Scientist: The target is a DUF2087 domain-containing protein from Shouchella, possibly just one domain of it: MKIGQLEKENIIRHFIGKDGRLKTIPAKFKKKLILLEHMLTGLEENIVYEEREINAHIQSFHDDFATIRRAWVETGFMERKEGRYTLVSPAKRPAFFNETN

The starting binder is a 121-residue nanobody: ELQLVESGGGLVQAGGSLTVSCAASGSISSDQDMGWSRQAPGKERELVAEIFSGGSAMYADTVKGRFTISRDNAKNTLYLQMNSLKPEDTAMYYCAADSPDDRDPDEFAYWGQGTQVTVSG

Here is the predicted structure of the unmutated complex.
């Protein structure tokens, strides 16, 4: 699935408030993926994060950090190994973002 | 506009398989996102499978590896193949589709009436 930049921006505008926080987690999988990707903003490749660092990062967007953190691992945006987290490079993420163009 | 009618539900033993179908009156195109949701008694509706424009799909974790969504645009039909069924899969199964103008990004625009799937244990 390819998702155009305009579509991503529209979904983010709808679900992310003016304070930068996620209002609700979408039920539709496409919208959820767009927002999960957006909330990775500020995380870097090749850094190994402790769980508390990931929780703190998510809390700037949403109070239910455990749900978001789990979703990141389940969708392939992050890997969890021995209680630590690494960002999956864009090239290794599921290719579903390549369908909407 | 687009009308959706589910069929193929029924009673099946745990471990069994079942395919439900959704017939559309009007054109289904590869440009429409479509999905299957289910609702068990006393529970909220849950999206279990979504097929995107271009044909790739995603699944809820509770059904991943057991359910397969597909569509045949020539027959205007969406399918859900359900394998390794469990009693907790018992629910009314609803077909749903977006419109190109997706005015409510978190709601599908079109819904069917549902077909009941009952898995006995």
């Amino acid at each position: 699935m390819k998702i155009g930049q305009l579509e991503k921006e529209n979904i983010i505008r709808h679900f992310i408030g003016k304070d930068g926080r996620l209002k609700t987690i979408p039920a539709k999988f496409k919208k959820k993926l767009i927002l999960l990707e957006h909330m990775l903003t500020g995380l870097e490749e090749n850094i190994v994060y402790e769980e508390r660092e990931i929780n703190a990062h998510i809390q700037s967007f949403h109070d239910d950090f455990a749900t978001i953190r789990r979703a990141w691992v389940e969708t392939g945006f992050m890997e969890r190994k021995e209680g630590r987290y690494t960002l999956v490079s864009p090239a290794k993420r599921p290719a579903f973002f390549n369908e909407t163009n | 506009e687009l009308q959706l009618v589910e069929s193929g539900g029924g009673l099946v033993q745990a471990g069994g398989s079942l395919t439900v179908s959704c017939a559309a009156s009007g054109s289904i195109s590869s440009d429409q996102d479509m999905g299957w949701s289910r609702q068990a008694p006393g529970k909220e509706r849950e999206l279990v499978a979504e097929i995107f424009s271009g044909g790739s799909a995603m699944y809820a974790d509770t059904v991943k590896g057991r359910f397969t969504i597909s569509r045949d645009n020539a027959k205007n039909t969406l399918y859900l193949q359900m394998n390794s069924l469990k009693p907790e899969d018992t629910a009314m199964y609803y077909c749903a589709a977006d419109s190109p103008d997706d005015r409510d990004p978190d709601e599908f625009a079109y819904w069917g009436q549902g077909t009941q799937v009952t898995v006995s244990g």

Numbering runs sequentially along each chain, not by an antibody scheme. How does this design sit?

Colleague: Every structure and binding outcome here is a computer prediction, not a measurement. The nanobody gathers around the target's stretch from Lys28 to Lys31. Binder Asp33 in CDR1 and Asp98 and Asp102 in CDR3 form salt bridges to the lysines there, while binder Leu47, Glu50 and Met58 rest against target Phe29. CDR3 also reaches target His14 and Phe15. Each trial alters the best design so far, the template, and is compared with it.

Scientist: Binder Gly54 in CDR2 has no stable contact. Would p.Gly54Asn make a stronger or a weaker candidate?

Colleague: Neither; predicted binding is about equivalent, so the template stays. The asparagine only grazes target Phe96, Phe97 and Asn98, apparently too lightly to matter.

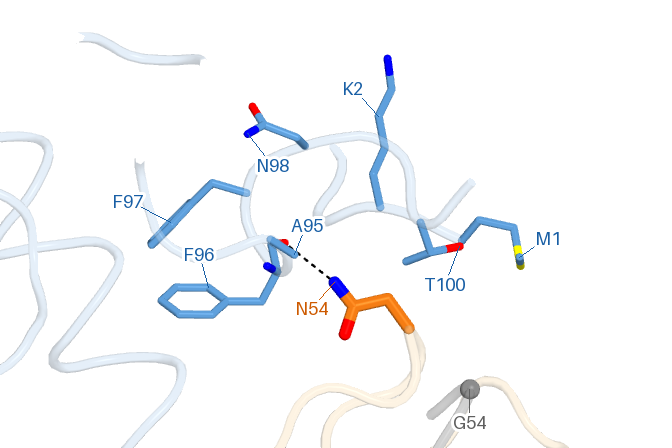
Binder p.Gly54Asn near target Phe96, Phe97 and Asn98, with the old side chain gray, the new one orange and target residues blue. Throughout, dashed lines are the polar contacts of just the one model drawn; the text goes by what most predictions agree on, which may be fewer bonds.

Scientist: Binder Glu107 in CDR3 hydrogen-bonds through its backbone to target Lys28. Should p.Glu107Ala go into affinity maturation?

Colleague: No; it is predicted to undermine binding. The variant cannot be placed reliably on the target. Alanine keeps the same backbone, so that bond alone doesn't explain it; the negative charge may help near so many target lysines.

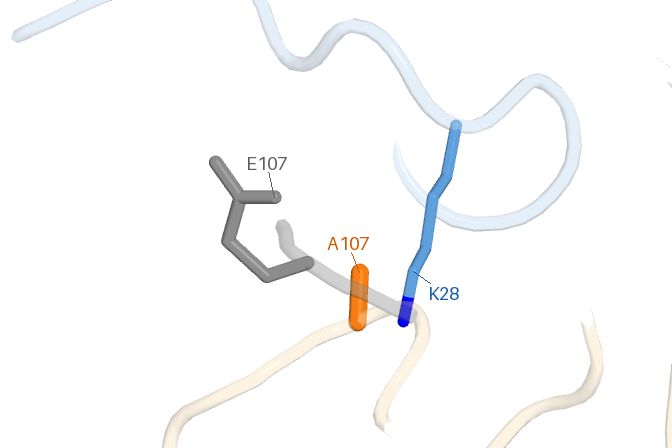
Binder p.Glu107Ala overlaid on the template's pose, beside target Lys28.

Scientist: Binder Pro105 in CDR3 lies against target His14, Phe15 and Lys31, and its backbone bonds to target Lys28. Could p.Pro105Gly boost binding?

Colleague: No, it is expected to reduce binding. No dependable pose emerges. Glycine removes the side chain and frees the backbone, which may leave the loop too mobile.

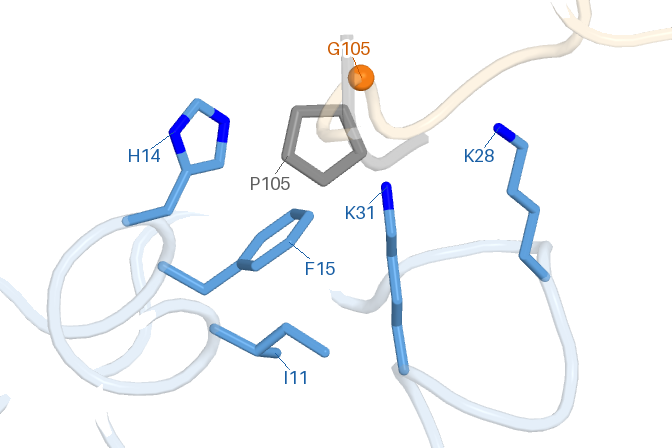
Binder p.Pro105Gly with target His14, Phe15, Lys28 and Lys31.

Scientist: Binder Glu50 in CDR2 touches target Phe29 and hydrogen-bonds to its backbone. Which direction does binding move with p.Glu50Tyr?

Colleague: Sharply downward in the prediction, and the variant's placement is uncertain. A bulky, neutral ring probably cannot stand in for a carboxylate so close to the target's backbone.

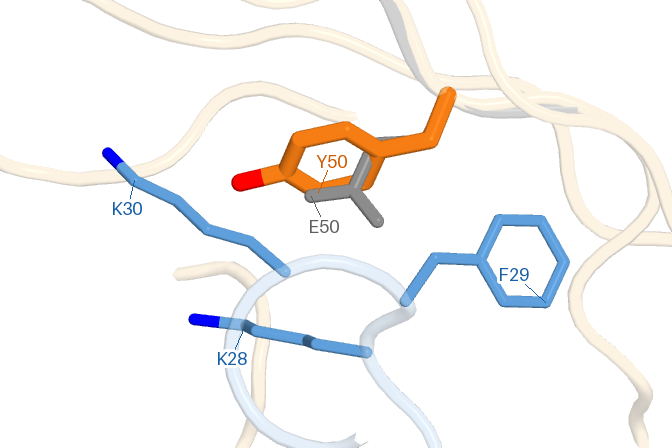
Binder p.Glu50Tyr overlaid on the template's pose, with target Lys28, Phe29 and Lys30.

Scientist: Binder Ser56 in CDR2 just brushes target Met1. Compared with the template, has p.Ser56Phe improved binding?

Colleague: Yes, predicted binding has improved, and this becomes the template. The ring meets target Met1 and Phe96, plausibly covering nonpolar surface beyond serine's reach. Binder Phe52 also gains contact with target Phe29, while binder Pro105 leaves target Lys31.

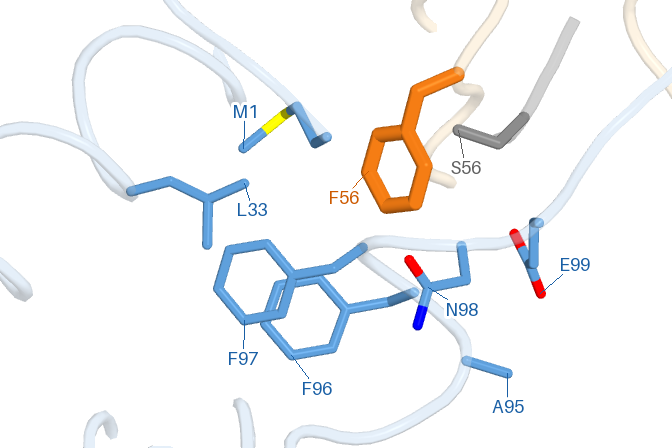
Binder p.Ser56Phe with target Met1, Ala95 and Phe96.

Scientist: Binder Gly54 still has no stable partner. On this template, does p.Gly54Asn improve the fit at the interface?

Colleague: Yes, modelled binding improves greatly, and the template now carries both substitutions. Asn54 sits against target Ile3 and hydrogen-bonds to the backbone of target Phe96 and Asn98. Binder Asp31, Glu50 and Phe56 gain contacts with target Met1, Lys30 and Ala95 respectively, though binder Phe52 and Asp106 give some up. The same substitution made no real difference alongside Ser56, so its benefit depends on Phe56, which may hold CDR2 where the amide can reach the target's loop.

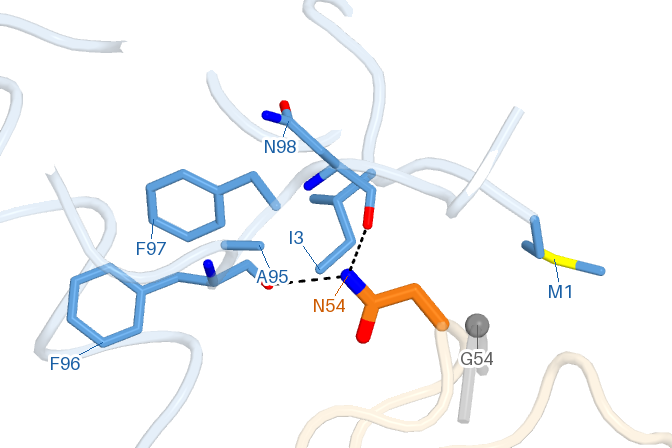
Binder p.Gly54Asn with target Ile3, Phe96 and Asn98.

Scientist: Given those backbone bonds and the contact with target Ile3, would p.Asn54Met make the binder a stronger or a weaker candidate?

Colleague: Much weaker, by the prediction. Methionine only skims target Met1, and binder Phe56 loses target Pro94. The likely cause is that methionine has no amide to bond with the target's backbone.

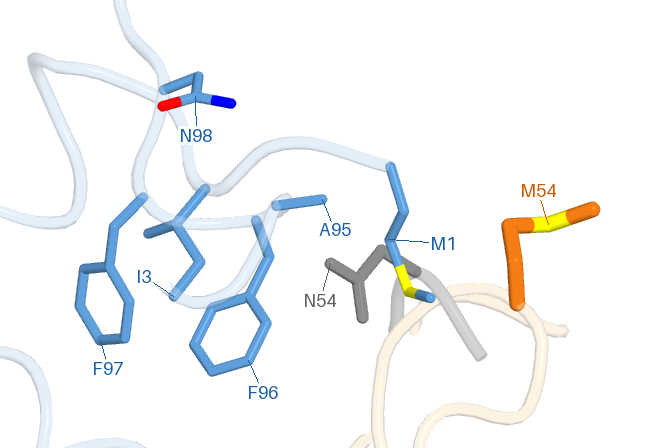
Binder p.Asn54Met with target Met1, Ile3, Phe96 and Asn98.

Scientist: Should p.Asn54Ser, which replaces that same bonding amide with a hydroxyl, go into affinity maturation?

Colleague: No; it is predicted to undermine binding severely. Serine finds no lasting contact, and binder Asp31, Phe56 and Asp98 lose target Met1, Ala95 and Lys31 respectively. Polarity alone seems insufficient, perhaps because serine is too short.

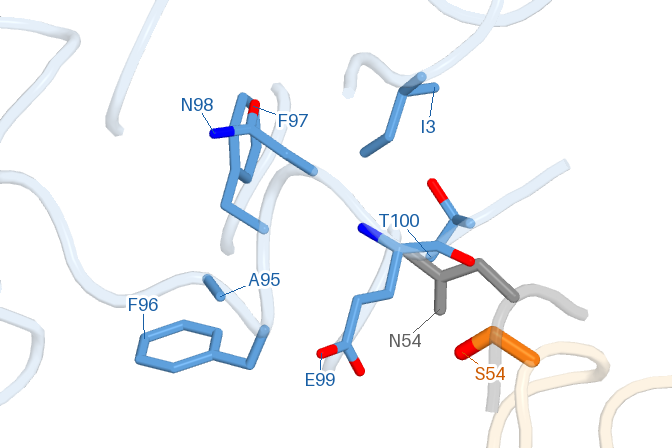
Binder p.Asn54Ser with target Ile3, Phe96 and Asn98.

Scientist: Binder Asp33 in CDR1 forms a salt bridge with target Lys30, but is also near the like-charged target Glu7. Could p.Asp33Arg boost binding?

Colleague: No, a large reduction is expected. The nanobody adopts a different pose, with the arginine against target His14 and Phe15 and close to the positive target Lys31. Reversing the charge probably removes an anchor for the original arrangement.

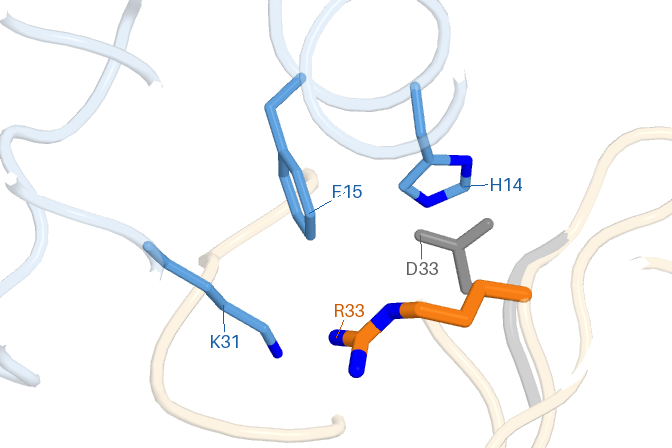
Binder p.Asp33Arg with target His14, Phe15 and Lys31, the template overlaid on the variant's pose.

Scientist: Binder Met58 in CDR2 nestles against target Phe29 and Leu33. Which way does binding move with p.Met58Leu?

Colleague: Steeply downward, as computed. Leucine touches both residues too, so the local contacts don't explain it. However, binder Asn54 loses its bond to target Asn98, and binder Phe56 loses target Pro94 and Ala95. The branched side chain may nudge CDR2 out of position.

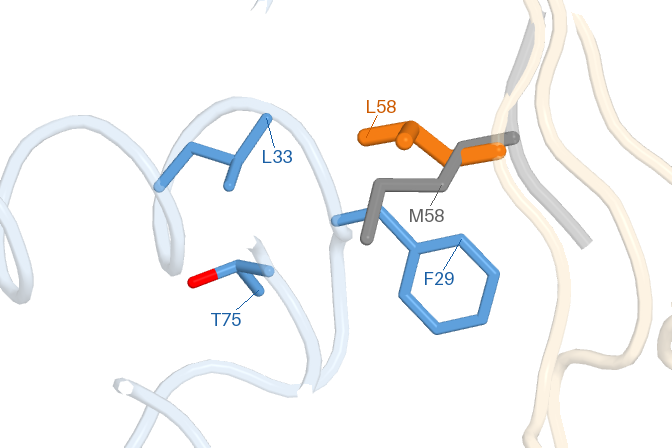
Binder p.Met58Leu with target Phe29, Leu33 and Thr75.

Scientist: Binder Pro105 now touches target His14 and Phe15, with its backbone bonded to target Lys28. Does p.Pro105Arg bind better than the template?

Colleague: No, predicted binding is on a par, so proline stays. The new residue's backbone bonds to target Lys28 and Lys31. That may offset the lost ring packing and the hydrogen bonds lost from binder Asp104 and Asp106. Proline itself appears dispensable, although glycine fared worse on the starting design.

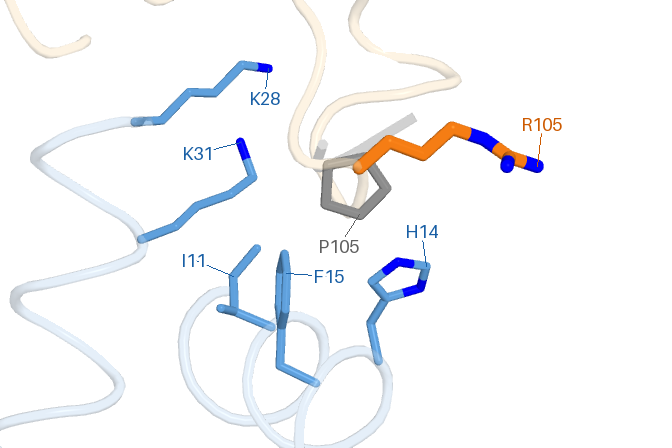
Binder p.Pro105Arg with target His14, Phe15, Lys28 and Lys31.

Scientist: Binder Gly55 in CDR2 makes no persistent contact. Does p.Gly55Asp improve complementarity?

Colleague: No, modelled binding is essentially unchanged, and the template keeps glycine. Aspartate finds no partner either, which probably explains why it is tolerated between two important neighbours.

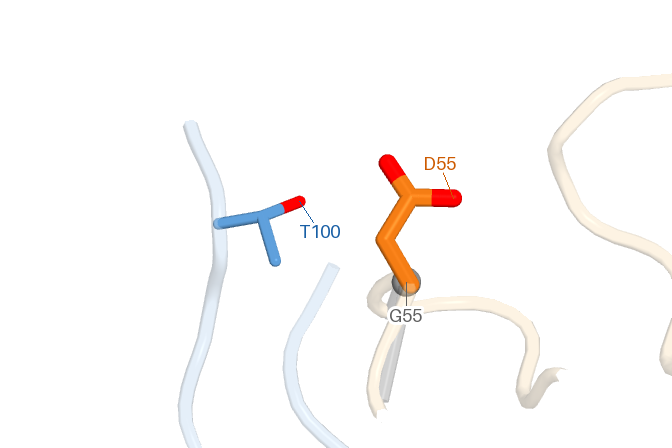
Binder p.Gly55Asp with target Thr100.

Scientist: Binder Asp31 in CDR1 leans on target Met1. Would p.Asp31Ile be a stronger or a weaker candidate?

Colleague: Far weaker, the prediction suggests. Isoleucine does not engage the target, despite methionine's nonpolar character. Binder Asp33 also loses its salt bridge to target Lys30, and binder Leu47 leaves target Lys28, so Asp31 may help position CDR1.

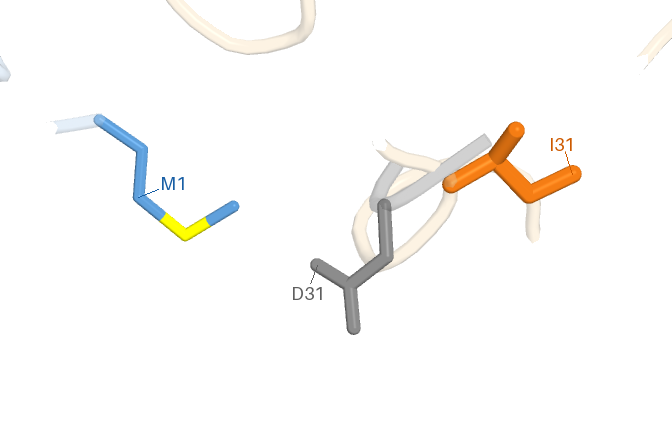
Binder p.Asp31Ile with target Met1.

Scientist: Binder Phe56 covers target Pro94, Ala95 and Phe96. Should p.Phe56Leu be carried into affinity maturation?

Colleague: No; predicted binding suffers badly. Of those three, leucine retains only Phe96. Binder Asn54 loses both bonds to the target's backbone, and binder Asp31 loses target Met1. This supports the idea that the broad ring holds its neighbour in place.

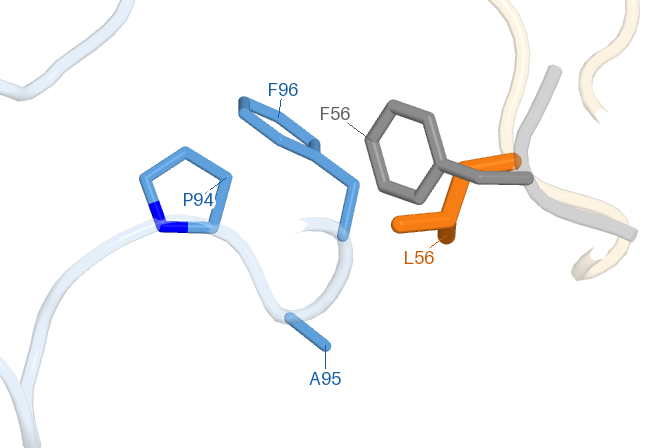
Binder p.Phe56Leu with target Pro94, Ala95 and Phe96.

Scientist: Returning to binder Asp33, paired with target Lys30, could p.Asp33His strengthen binding?

Colleague: No, it is expected to weaken binding greatly. There is no trustworthy pose to inspect, but histidine is mostly neutral and presumably cannot replace the salt bridge.

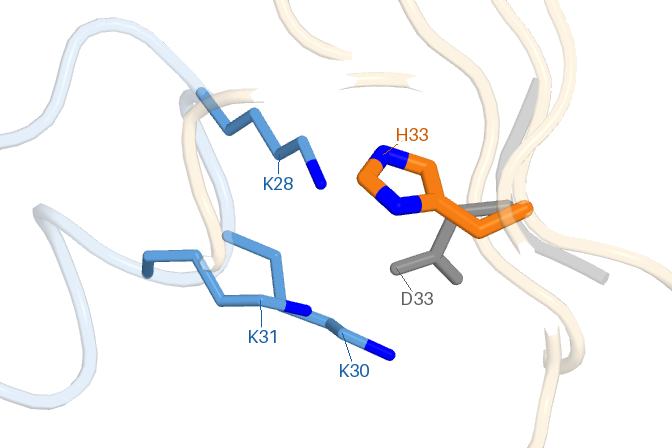
Binder p.Asp33His overlaid on the template's pose, with target Lys28, Lys30 and Lys31.

Scientist: And where does binding go with p.Asp33Glu, at that same pairing with target Lys30?

Colleague: Downward in the prediction, though less than with arginine or histidine. Glutamate keeps both the contact and the salt bridge, so the contacts don't account for the decline. The charge seems useful, while the extra length may fit less comfortably.

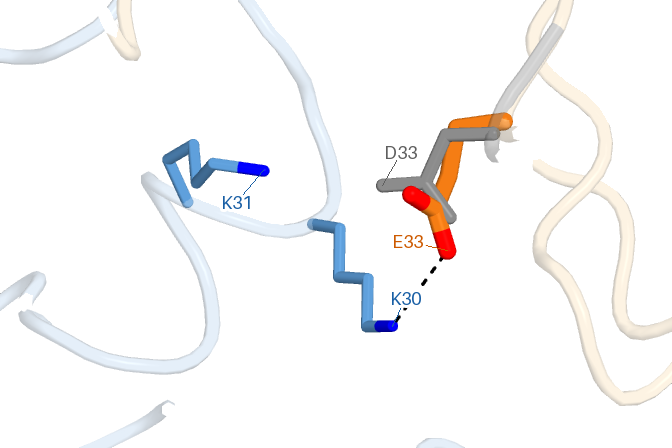
Binder p.Asp33Glu with target Lys30 and Lys31.

Scientist: With p.Phe56Ile replacing the binder's ring on target Pro94, Ala95 and Phe96, has binding improved over the template?

Colleague: No, computed binding has declined steeply. Like leucine, isoleucine reaches only target Phe96. Binder Phe52 picks up that residue too, but binder Asp31 and Asp33 lose their packing against target Met1 and Lys30. A smaller hydrophobic group apparently cannot span this patch.

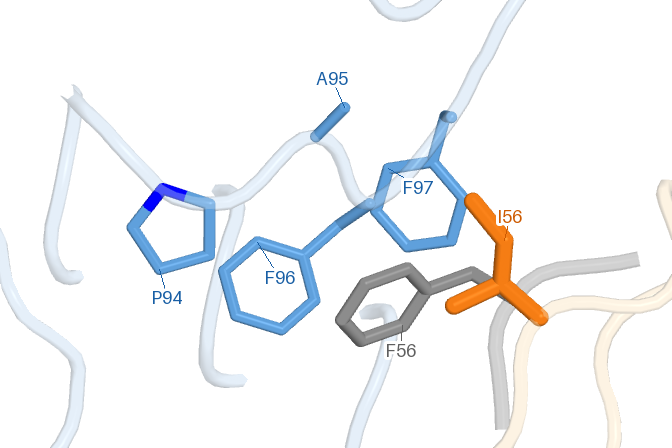
Binder p.Phe56Ile with target Pro94, Ala95 and Phe96.

Scientist: Binder Asn54 touches target Ile3 and bonds to the backbone of target Phe96 and Asn98. Does p.Asn54Glu improve the fit?

Colleague: No, predicted binding worsens, though less than with methionine or serine. Glutamate touches target Met1 and Ile3 and forms a salt bridge with target Lys30, which also gains a hydrogen bond from binder Ser53. These may partly compensate for the missing backbone bonds, the nearby negative charge of target Glu7, and losses at binder Asp31, Phe56 and Asp98.

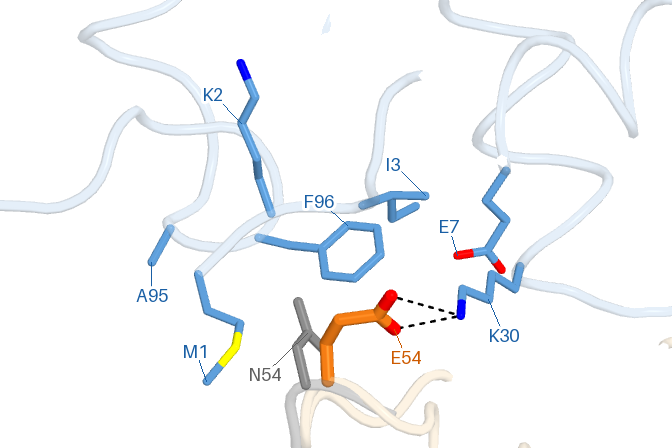
Binder p.Asn54Glu with target Met1, Ile3, Glu7 and Lys30.

Scientist: Which design comes out best overall?

Colleague: It is p.Gly54Asn/p.Ser56Phe, predicted to bind far better than the start, with moderate confidence in its modelled interface. Its sequence is: ELQLVESGGGLVQAGGSLTVSCAASGSISSDQDMGWSRQAPGKERELVAEIFSNGFAMYADTVKGRFTISRDNAKNTLYLQMNSLKPEDTAMYYCAADSPDDRDPDEFAYWGQGTQVTVSG

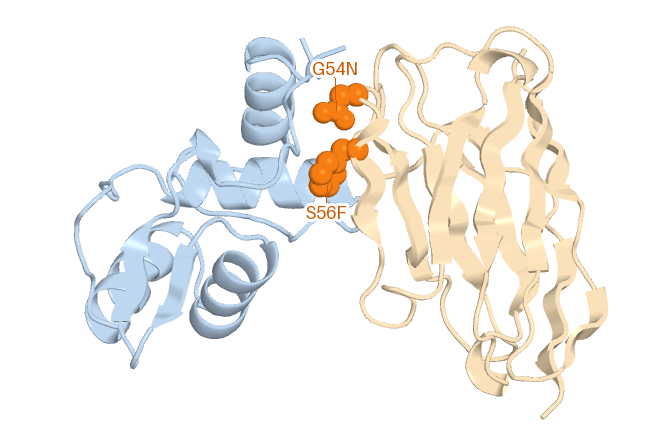
The whole complex, with the target pale blue, the binder pale orange and the p.Gly54Asn/p.Ser56Phe side chains as orange spheres.

Scientist: So what does this target want from a binder?

Colleague: The predictions favor acidic side chains around its lysine-rich stretch. Binder Asp33 pairs with target Lys30, and binder Glu50 bonds to the backbone of target Phe29 and Lys30. Binder Asp98 and Asp102 pair with target Lys28 and Lys31, though no trial tests those two. At the target's loop from Pro94 to Asn98, the predictions favor two binder residues working together: a broad aromatic ring at 56 and asparagine's amide at 54. They also favor keeping binder Met58 against target Phe29 and Leu33, along with binder Asp31 and Glu107.

On the binder, they argue against removing or reversing the charge at 33, lengthening that side chain, or placing tyrosine at 50 or glycine at 105. Even conservative hydrophobic substitutions at 56 and 58 carry a large predicted cost. Aspartate at 55 and arginine at 105 appear tolerated, but bring no gain.